Case study of a helical minibinder for a Vibrio EVE domain protein

The target is an EVE domain-containing protein from Vibrio breoganii.

Target sequence: MPQFIDYVVNTNNFHRPQDEIDMVENKMFGAFCENSRKIDRINGGDTVFLYKKGKGIIAYGQATGIVEVKDRIRPENEELVVNGSHYQKFSKFTQLSNPLTPSQIKQVLGRYVAFNQTIFRLRSNEGEKIISFLEQGN

Starting binder sequence: SDELRDYEAWLDEEIREIQRSLRRLARQLARTQGGSPKTRKRRNEILASSAYAFSQLQGLKEERREARAELRALRSQ

Computed backbone of the complex, before any changes:
Amino acid sequence: MPQFIDYVVNTNNFHRPQDEIDMVENKMFGAFCENSRKIDRINGGDTVFLYKKGKGIIAYGQATGIVEVKDRIRPENEELVVNGSHYQKFSKFTQLSNPLTPSQIKQVLGRYVAFNQTIFRLRSNEGEKIISFLEQGN
Amino acid sequence: SDELRDYEAWLDEEIREIQRSLRRLARQLARTQGGSPKTRKRRNEILASSAYAFSQLQGLKEERREARAELRALRSQ
């Protein structure tokens, strides 16, 4: 049986600021336009961390595996992209009071990861390390 | 080590996808001609997308380099 995979989904800067707000408020993660179908690769039960560039991890939870599709208006030129937004709901969702910073992530993982991808796959057990650190009241 | 090989394969596929995207953007830029405000805006959008994709590509290549180095260290298993 394949193990669950841990992902980091970026929420900022290449999207509308409202995209991050929508993800957190509606307990969802998503990707857009050329990256939208990468959401479809995330299976139910996989762990997803929401990452805000410049701040760190702001929330995390478990994917439902159920993809919702909507049209997208490109923020840079207002072009309509049919089915250009793909989202999944979290089945479990935890919002952090304070972001887990890039420095803290490096400390927890023992390595630097740039997290400049829209969706990034973590190595095995890295999600568990992050969650364990957070559960210790950090 | 099977897990690390699978991770490296995922990196390879992501890198190939971004490289294809960069080639597509280069062709789009070459086809975007003229000096109108709409054309200049479209060219700037293509250039911004290319810069972002290139940054992503460099990040993934660094990850792949590290994964391959770890795999080489394990080659005697």
């Amino acid at each position: 049986m394949p193990q669950f995979i841990d992902y980091v989904v970026n929420t900022n800067n290449f999207h509308r600021p409202q995209d991050e707000i929508d993800m957190v408020e509606n307990k969802m993660f998503g990707a857009f336009c050329e990256n939208s179908r990468k959401i479809d690769r995330i299976n139910g039960g996989d762990t997803v961390f929401l990452y805000k560039k410049g701040k760190g991890i702001i929330a995390y939870g478990q994917a439902t595996g159920i993809v919702e599709v909507k049209d997208r208006i490109r923020p840079e030129n207002e072009e309509l992209v049919v089915n250009g937004s793909h989202y999944q709901k979290f089945s479990k969702f935890t919002q952090l009071s304070n972001p887990l910073t890039p420095s803290q992530i490096k400390q927890v993982l023992g390595r630097y990861v740039a997290f400049n991808q829209t969706i990034f796959r973590l190595r095995s057990n890295e999600g568990e390390k992050i969650i364990s650190f957070l559960e210790q009241g950090n | 080590s099977d897990e690390l090989r699978d991770y490296e394969a995922w990196l390879d596929e992501e890198i190939r996808e971004i490289q294809r995207s960069l080639r597509r953007l280069a062709r789009q830029l070459a086809r975007t001609q003229g000096g109108s405000p709409k054309t200049r805006k479209r060219r700037n959008e293509i250039l911004a997308s290319s810069a972002y994709a290139f940054s992503q590509l460099q990040g993934l290549k660094e990850e792949r380099r590290e994964a391959r180095a770890e795999l080489r260290a394990l080659r005697s298993q």

Every structure and every effect on binding described here comes from computation, not experiment.

The first variant is Y7W + K41Q + E45N. Y7, in the binder's first helix, hydrogen-bonds to the backbone of target R121 and lies against R121 and R123. In the second helix, K41 and E45 only graze target E76, with E45 also brushing N77. The swaps are predicted to diminish binding sharply, and no reliable bound arrangement emerges. Tryptophan is bulkier and lacks tyrosine's hydroxyl, so it may fit poorly against the arginines.

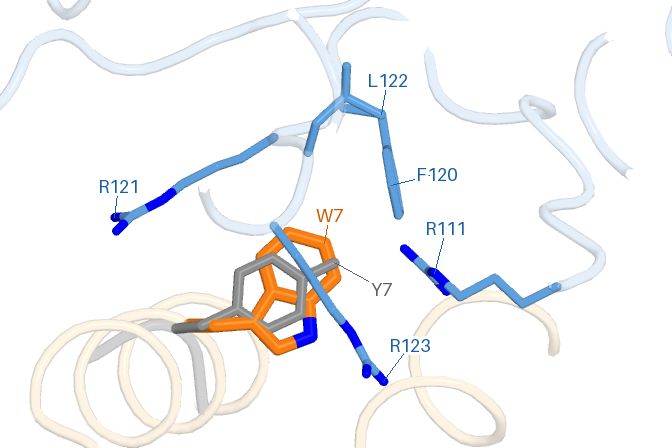
Y7W overlaid on the earlier pose near target R121 and R123, with the old side chain gray, the new one orange and target residues blue. Dashes in these pictures mark polar contacts in a single prediction; the text counts only contacts that most of the models share.

Again from the starting design comes E3F + Y7V + K41L. Besides Y7 and the peripheral K41, this replaces binder E3, which hydrogen-bonds to target S124. The calculation disfavors the variant and leaves its placement uncertain. Valine is probably too short to cover the arginines as a ring does.

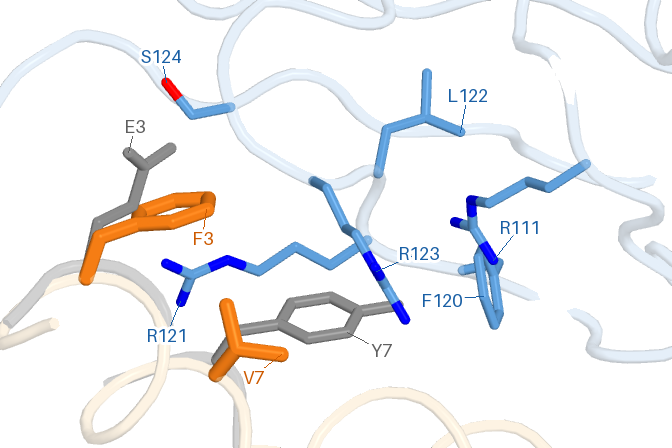
Y7V and E3F overlaid on the earlier pose near target R121, R123 and S124.

In D6E + E45S + Q56E, binder D6 starts out salt-bridged to target R121, E45 is marginal, and Q56 rests on target Q117 with a backbone hydrogen bond. This is expected to be a weaker binder, with no dependable pose. A charge at position 56 may be costly against a neutral, polar loop.

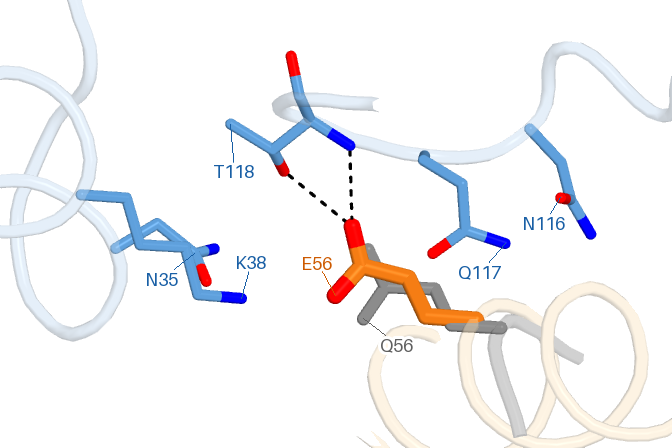
Q56E beside target N116, Q117 and T118.

Y52H + A67T alters the second helix, where Y52 leans on target F14 and A67 just reaches target R123. The pair is predicted to boost binding and becomes the best design so far. The new residues make only faint contacts, H52 with target N116 and T67 with R123. Elsewhere, binder Q56 settles against N116 and binder E63 gains a salt bridge to R123, so the benefit may come from a reseated helix.

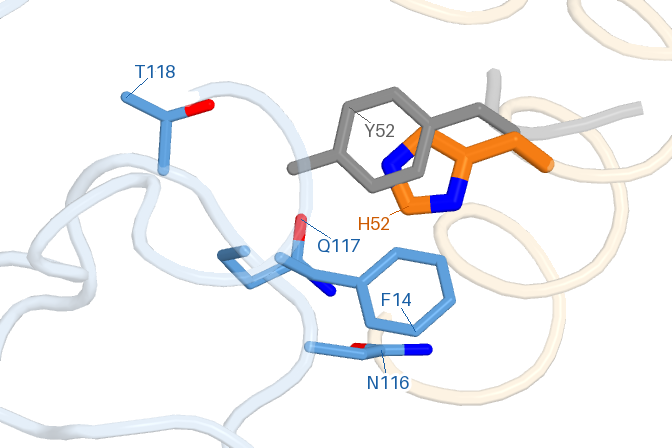
Y52H among target F14, N116 and Q117.

Built on that design, E45W + E63D + T67V replaces binder E63, which bridges to target R111 and R123 and touches F120. E45 has no lasting contact here, and T67 skims R123. The result is computed to be very unfavorable, and the docking is unresolved. Aspartate keeps the charge but may lack the reach that position 63 needs.

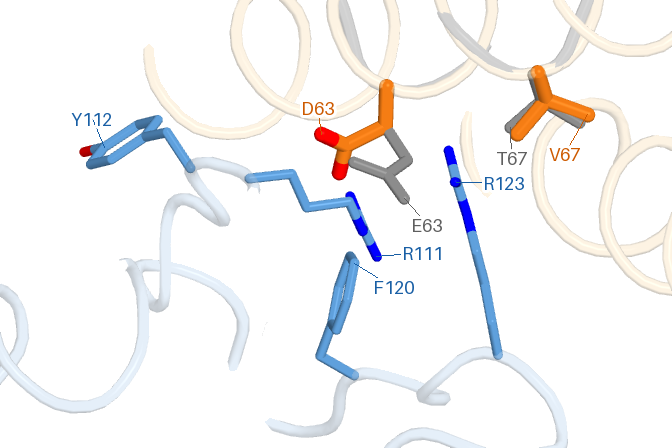
E63D and T67V overlaid on the earlier pose near target R111, F120 and R123.

I18T + E63K + E70Q changes the same E63, along with binder I18, at the edge of target Q117, and binder E70, salt-bridged to target R123. The calculation strongly disfavors it and finds no trustworthy pose. Removing acids and adding a lysine opposite arginines plausibly turns attraction into repulsion.

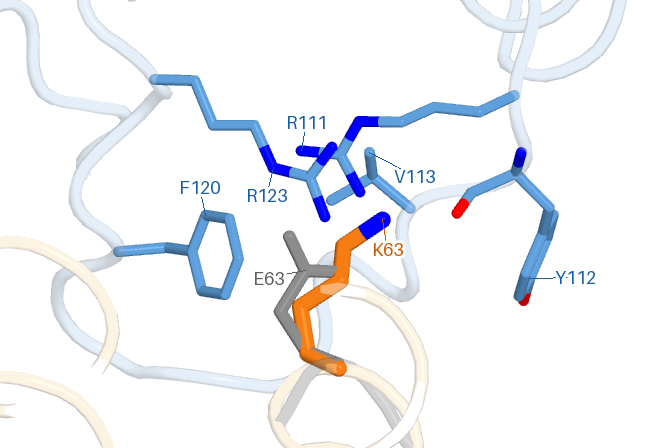
E63K overlaid on the earlier pose near target R111, F120 and R123.

In S21Y + S49A + T67E, neither binder serine has a persistent partner, and T67 only skims target R123. This variant is expected to be a stronger binder and takes over as the best design so far. Y21 now lies against target E34, while A49 stays clear and E67 remains marginal. Binder E3 picks up target Q3, and binder D6 loses its bridge to R121. The added surface of the tyrosine is a plausible source of the gain.

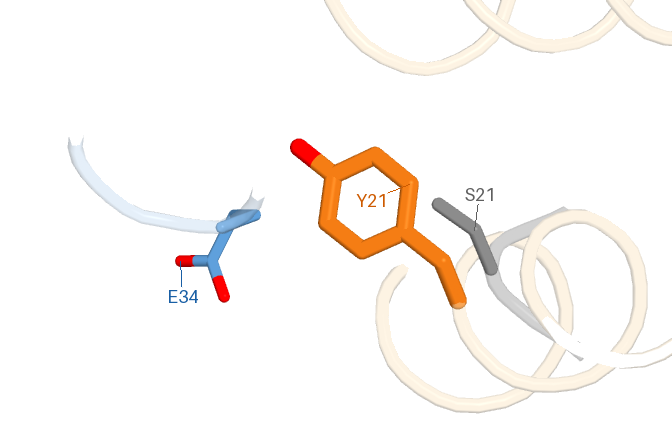
S21Y beside target E34.

Y7D + Y21R + E67Q removes the binder rings that cover target R121, R123 and E34, and neutralizes E67 near R123. Predicted binding falls steeply, with no settled pose. Aspartate and arginine both complement the charges opposite them, but that may not repay the lost aromatic surface.

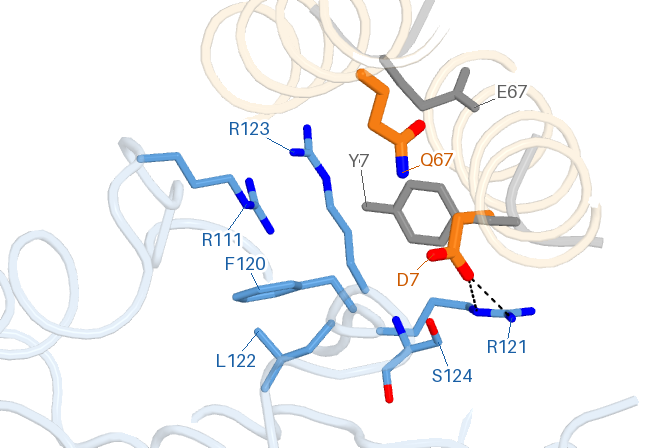
Y7D and E67Q near target R111, R121 and R123.

The next variant is E3Q + L60F + E63D. Binder E3 touches target Q3 and S124, L60 nestles against Q117 and F120, and E63 pairs with R111 and R123. The combination is computed to be highly unfavorable, and its position on the target is unclear. Phenylalanine may crowd the space at 60, while aspartate again shortens the reach at 63.

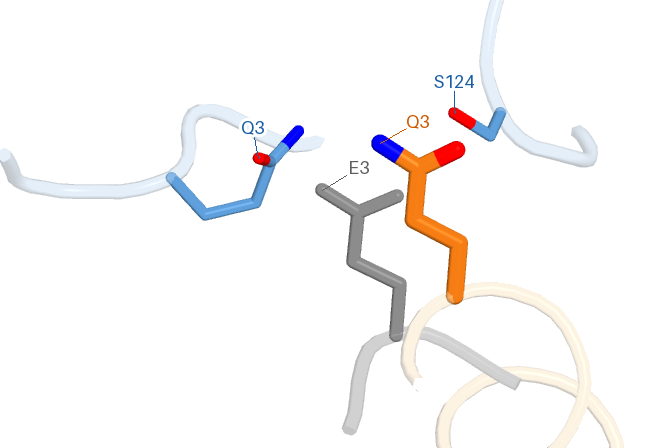
E3Q overlaid on the earlier pose near target Q3 and S124.

R24M + L60I changes binder R24, which only brushes target E34, and L60, which meets Q117 and F120. It is expected to be a much weaker binder and cannot be placed reliably. Isoleucine matches leucine in size but branches closer to the backbone, so shape may matter here, although losing a positive charge near E34 could also contribute.

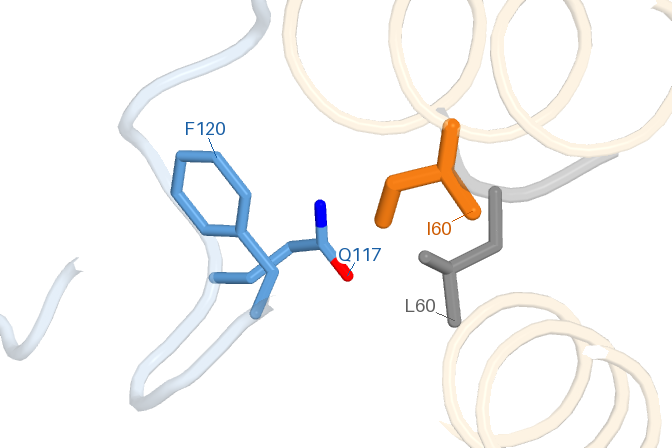
L60I beside target Q117 and F120.

A53K + E63M + E66Q reworks the second helix. A53 has no regular partner, E63 holds its bridges to target R111 and R123, and E66 just reaches R123. The calculation favors this variant, making it the best design so far. K53 forms a salt bridge with target E34, M63 lies along Y112, V113 and A114, and Q66 meets R111 and hydrogen-bonds to the Y112 backbone. Binder Y7 adds contacts with R111 and L122 and binder Q56 bonds to T118, while L60 leaves F120. Position 63 therefore need not be acidic: a long nonpolar chain seems able to use the neighboring loop instead.

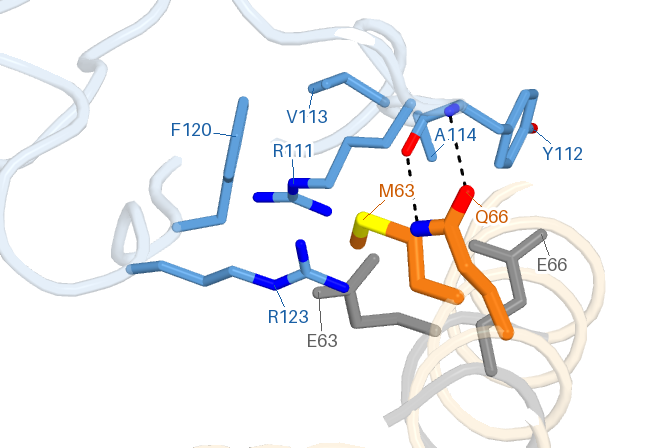
E63M and E66Q near target R111, Y112, V113 and A114.

In R42I + E45R + E67T, binder R42 starts without a steady partner, E45 hydrogen-bonds to target N77, and E67 now bridges to R123. Predicted binding is essentially unchanged, so the swaps are not kept. I42 stays out of contact, R45 rests on target E76, and T67 hydrogen-bonds to R123. Binder L4 gains R123 as Y7 loses its bond to R111, and these exchanges may simply cancel.

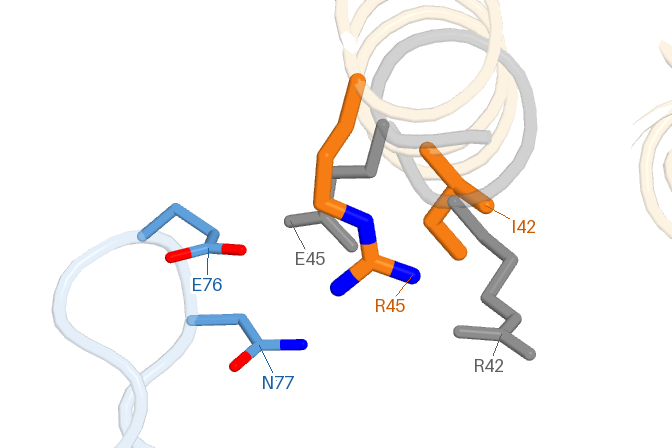
E45R and R42I near target E76 and N77.

L60K + E67M + E70L replaces the binder leucine on target Q117 and the glutamates bridging to R123. It is predicted to diminish binding greatly, leaving no credible pose. R123 loses its acidic partners while a charge enters a nonpolar position, and either could be responsible.

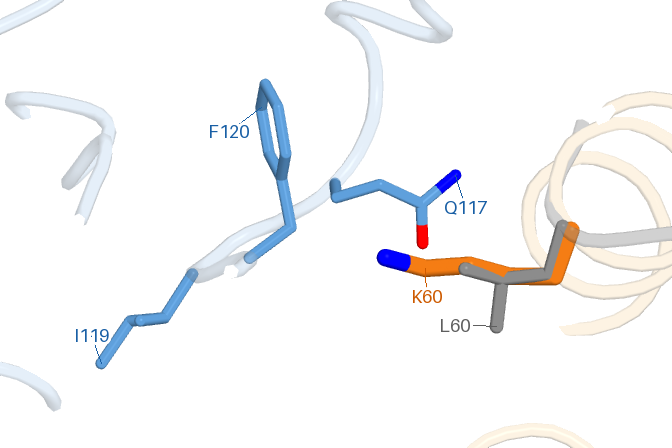
L60K overlaid on the earlier pose near target Q117, I119 and F120.

L4N + Q56R + E70L involves binder L4, which has no stable contact, Q56, hydrogen-bonded to target N116, Q117 and T118, and E70, paired with R123. The calculation strongly disfavors it, and the pose is indeterminate. Arginine probably cannot reproduce the compact amide's bonding, and the bridge from position 70 is again removed.

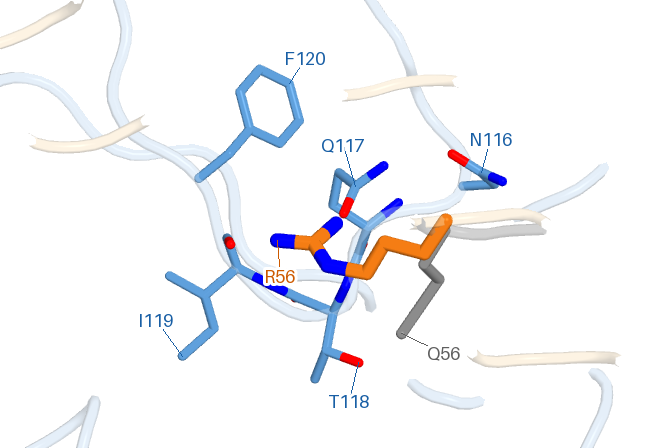
Q56R overlaid on the earlier pose near target N116, Q117 and T118.

In Y7D + E45R, binder Y7 begins bonded to target R111 and the R121 backbone, lying across R121, L122 and R123, while E45 bonds to N77. This is expected to be a far weaker binder. Yet the model shows new salt bridges, from D7 to target R121 and R123, from R45 to E78, and from binder E67 to R111. Since E45R was tolerated in another combination, losing the tyrosine is the likelier cause. Exposed salt bridges compete with water and may be worth less than a well-seated ring.

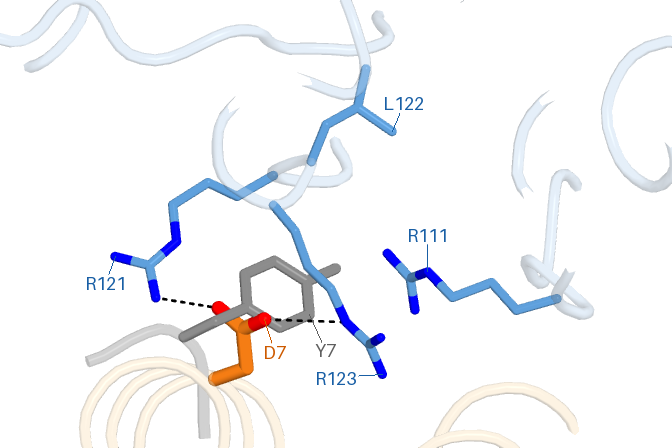
Y7D among target R111, R121, L122 and R123.

E3V + E62M + E67T replaces binder glutamates that touch target S124, rest on Y112 and bridge to R123, respectively. It is computed to be favorable and becomes the best design so far. V3 and M62 keep the same partners, and T67 hydrogen-bonds to R123. Binder L4 also meets R123, and K53 bonds to target N35. Nonpolar chains likely cost less to bury against S124 and Y112 than acids do, though no swap is tested alone.

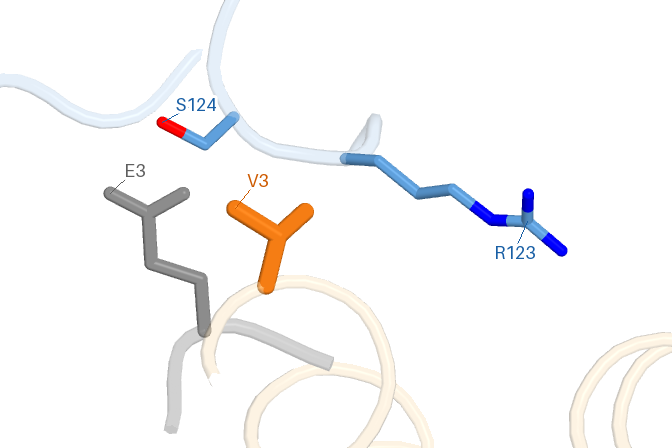
E3V near target R123 and S124.

Q56F + M62L + E70Q changes the binder glutamine bonded to target N116, Q117 and T118, the methionine on Y112, and the glutamate paired with R123. A large drop in binding is predicted, with no convincing pose. Phenylalanine cannot supply the amide's hydrogen bonds, and glutamine at 70 cannot form a salt bridge, so both are suspects.

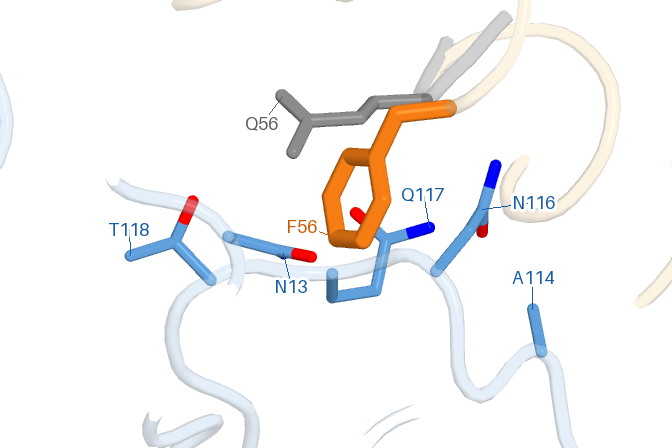
Q56F overlaid on the earlier pose near target N116, Q117 and T118.

Y7D + E45R + M62R replaces binder Y7, lying across target R121 to R123, E45, bonded to N77, and M62, resting on Y112. The calculation disfavors it. D7 bridges to R123, R45 touches E76, and R62 stays on Y112. The tyrosine's backbone bond and its cover of R121 and L122 are gone, which again suggests that charge is a poor substitute for the ring.

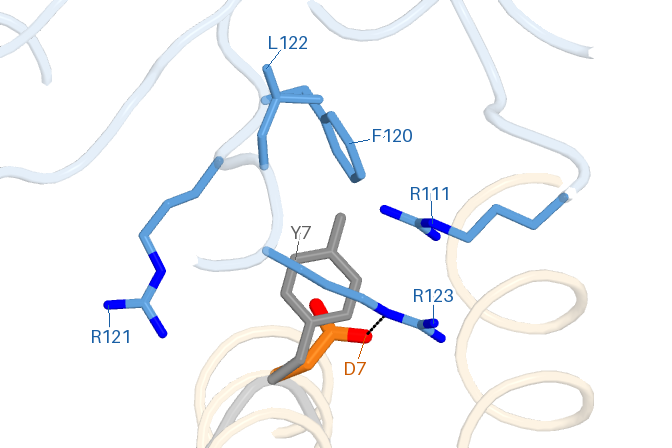
Y7D near target R121, L122 and R123.

In E14K + L60V, binder E14 starts salt-bridged to target K38 and R41, and L60 sits on Q117. The variant is expected to be a much weaker binder, and its docking is uncertain. Lysine would face like charges, and the shorter valine may leave a gap.

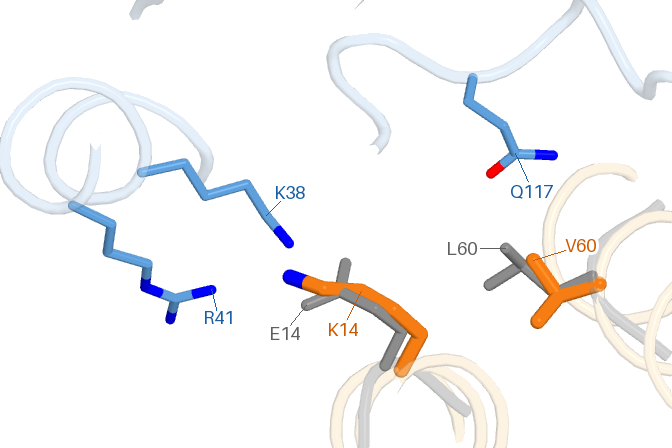
E14K and L60V overlaid on the earlier pose near target K38, R41 and Q117.

The best design overall carries E3V + S21Y + S49A + Y52H + A53K + E62M + E63M + E66Q + A67T. It is expected to be a far stronger binder than the starting design, and its interface is modelled with confidence.

Final binder sequence: SDVLRDYEAWLDEEIREIQRYLRRLARQLARTQGGSPKTRKRRNEILAASAHKFSQLQGLKMMRRQTRAELRALRSQ

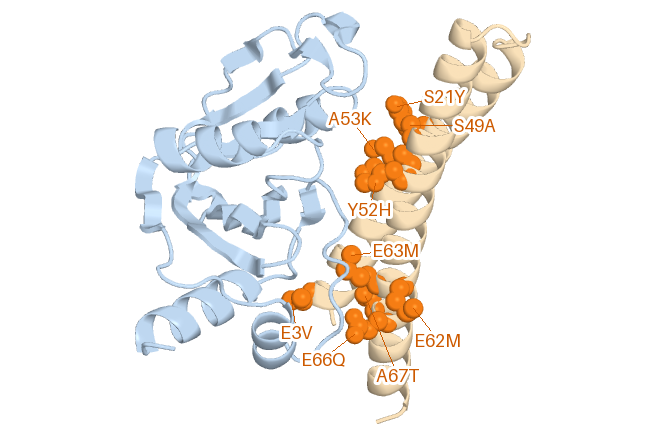
The final complex, with the target pale blue, the binder pale orange and side chains that differ from the start as orange spheres.

The predictions favor a binder that covers the target's R111 to S124 stretch with well-fitted side chains and places complementary charges around it. On the binder's first helix, that means tyrosine at 7 across target R121 to R123, with the untested W10 alongside on F120 and R121, and acids at 14 and 17 facing K38 and R41. On the second helix, it means glutamine at 56 for target N116 to T118, leucine at 60 against Q117, and glutamate at 70 for R123. The favored combinations add methionines at binder 62 and 63 and glutamine at 66 around target Y112, tyrosine at 21 and lysine at 53 by target E34, and valine at 3 on target S124. Threonine or glutamate can serve at binder 67.

Every variant that replaces binder Y7, Q56, L60 or E70 is disfavored, though always alongside other swaps. The calculations also argue against placing lysine opposite the target's basic residues, shortening the side chain at binder 63, and trading a fitted aromatic ring for extra salt bridges.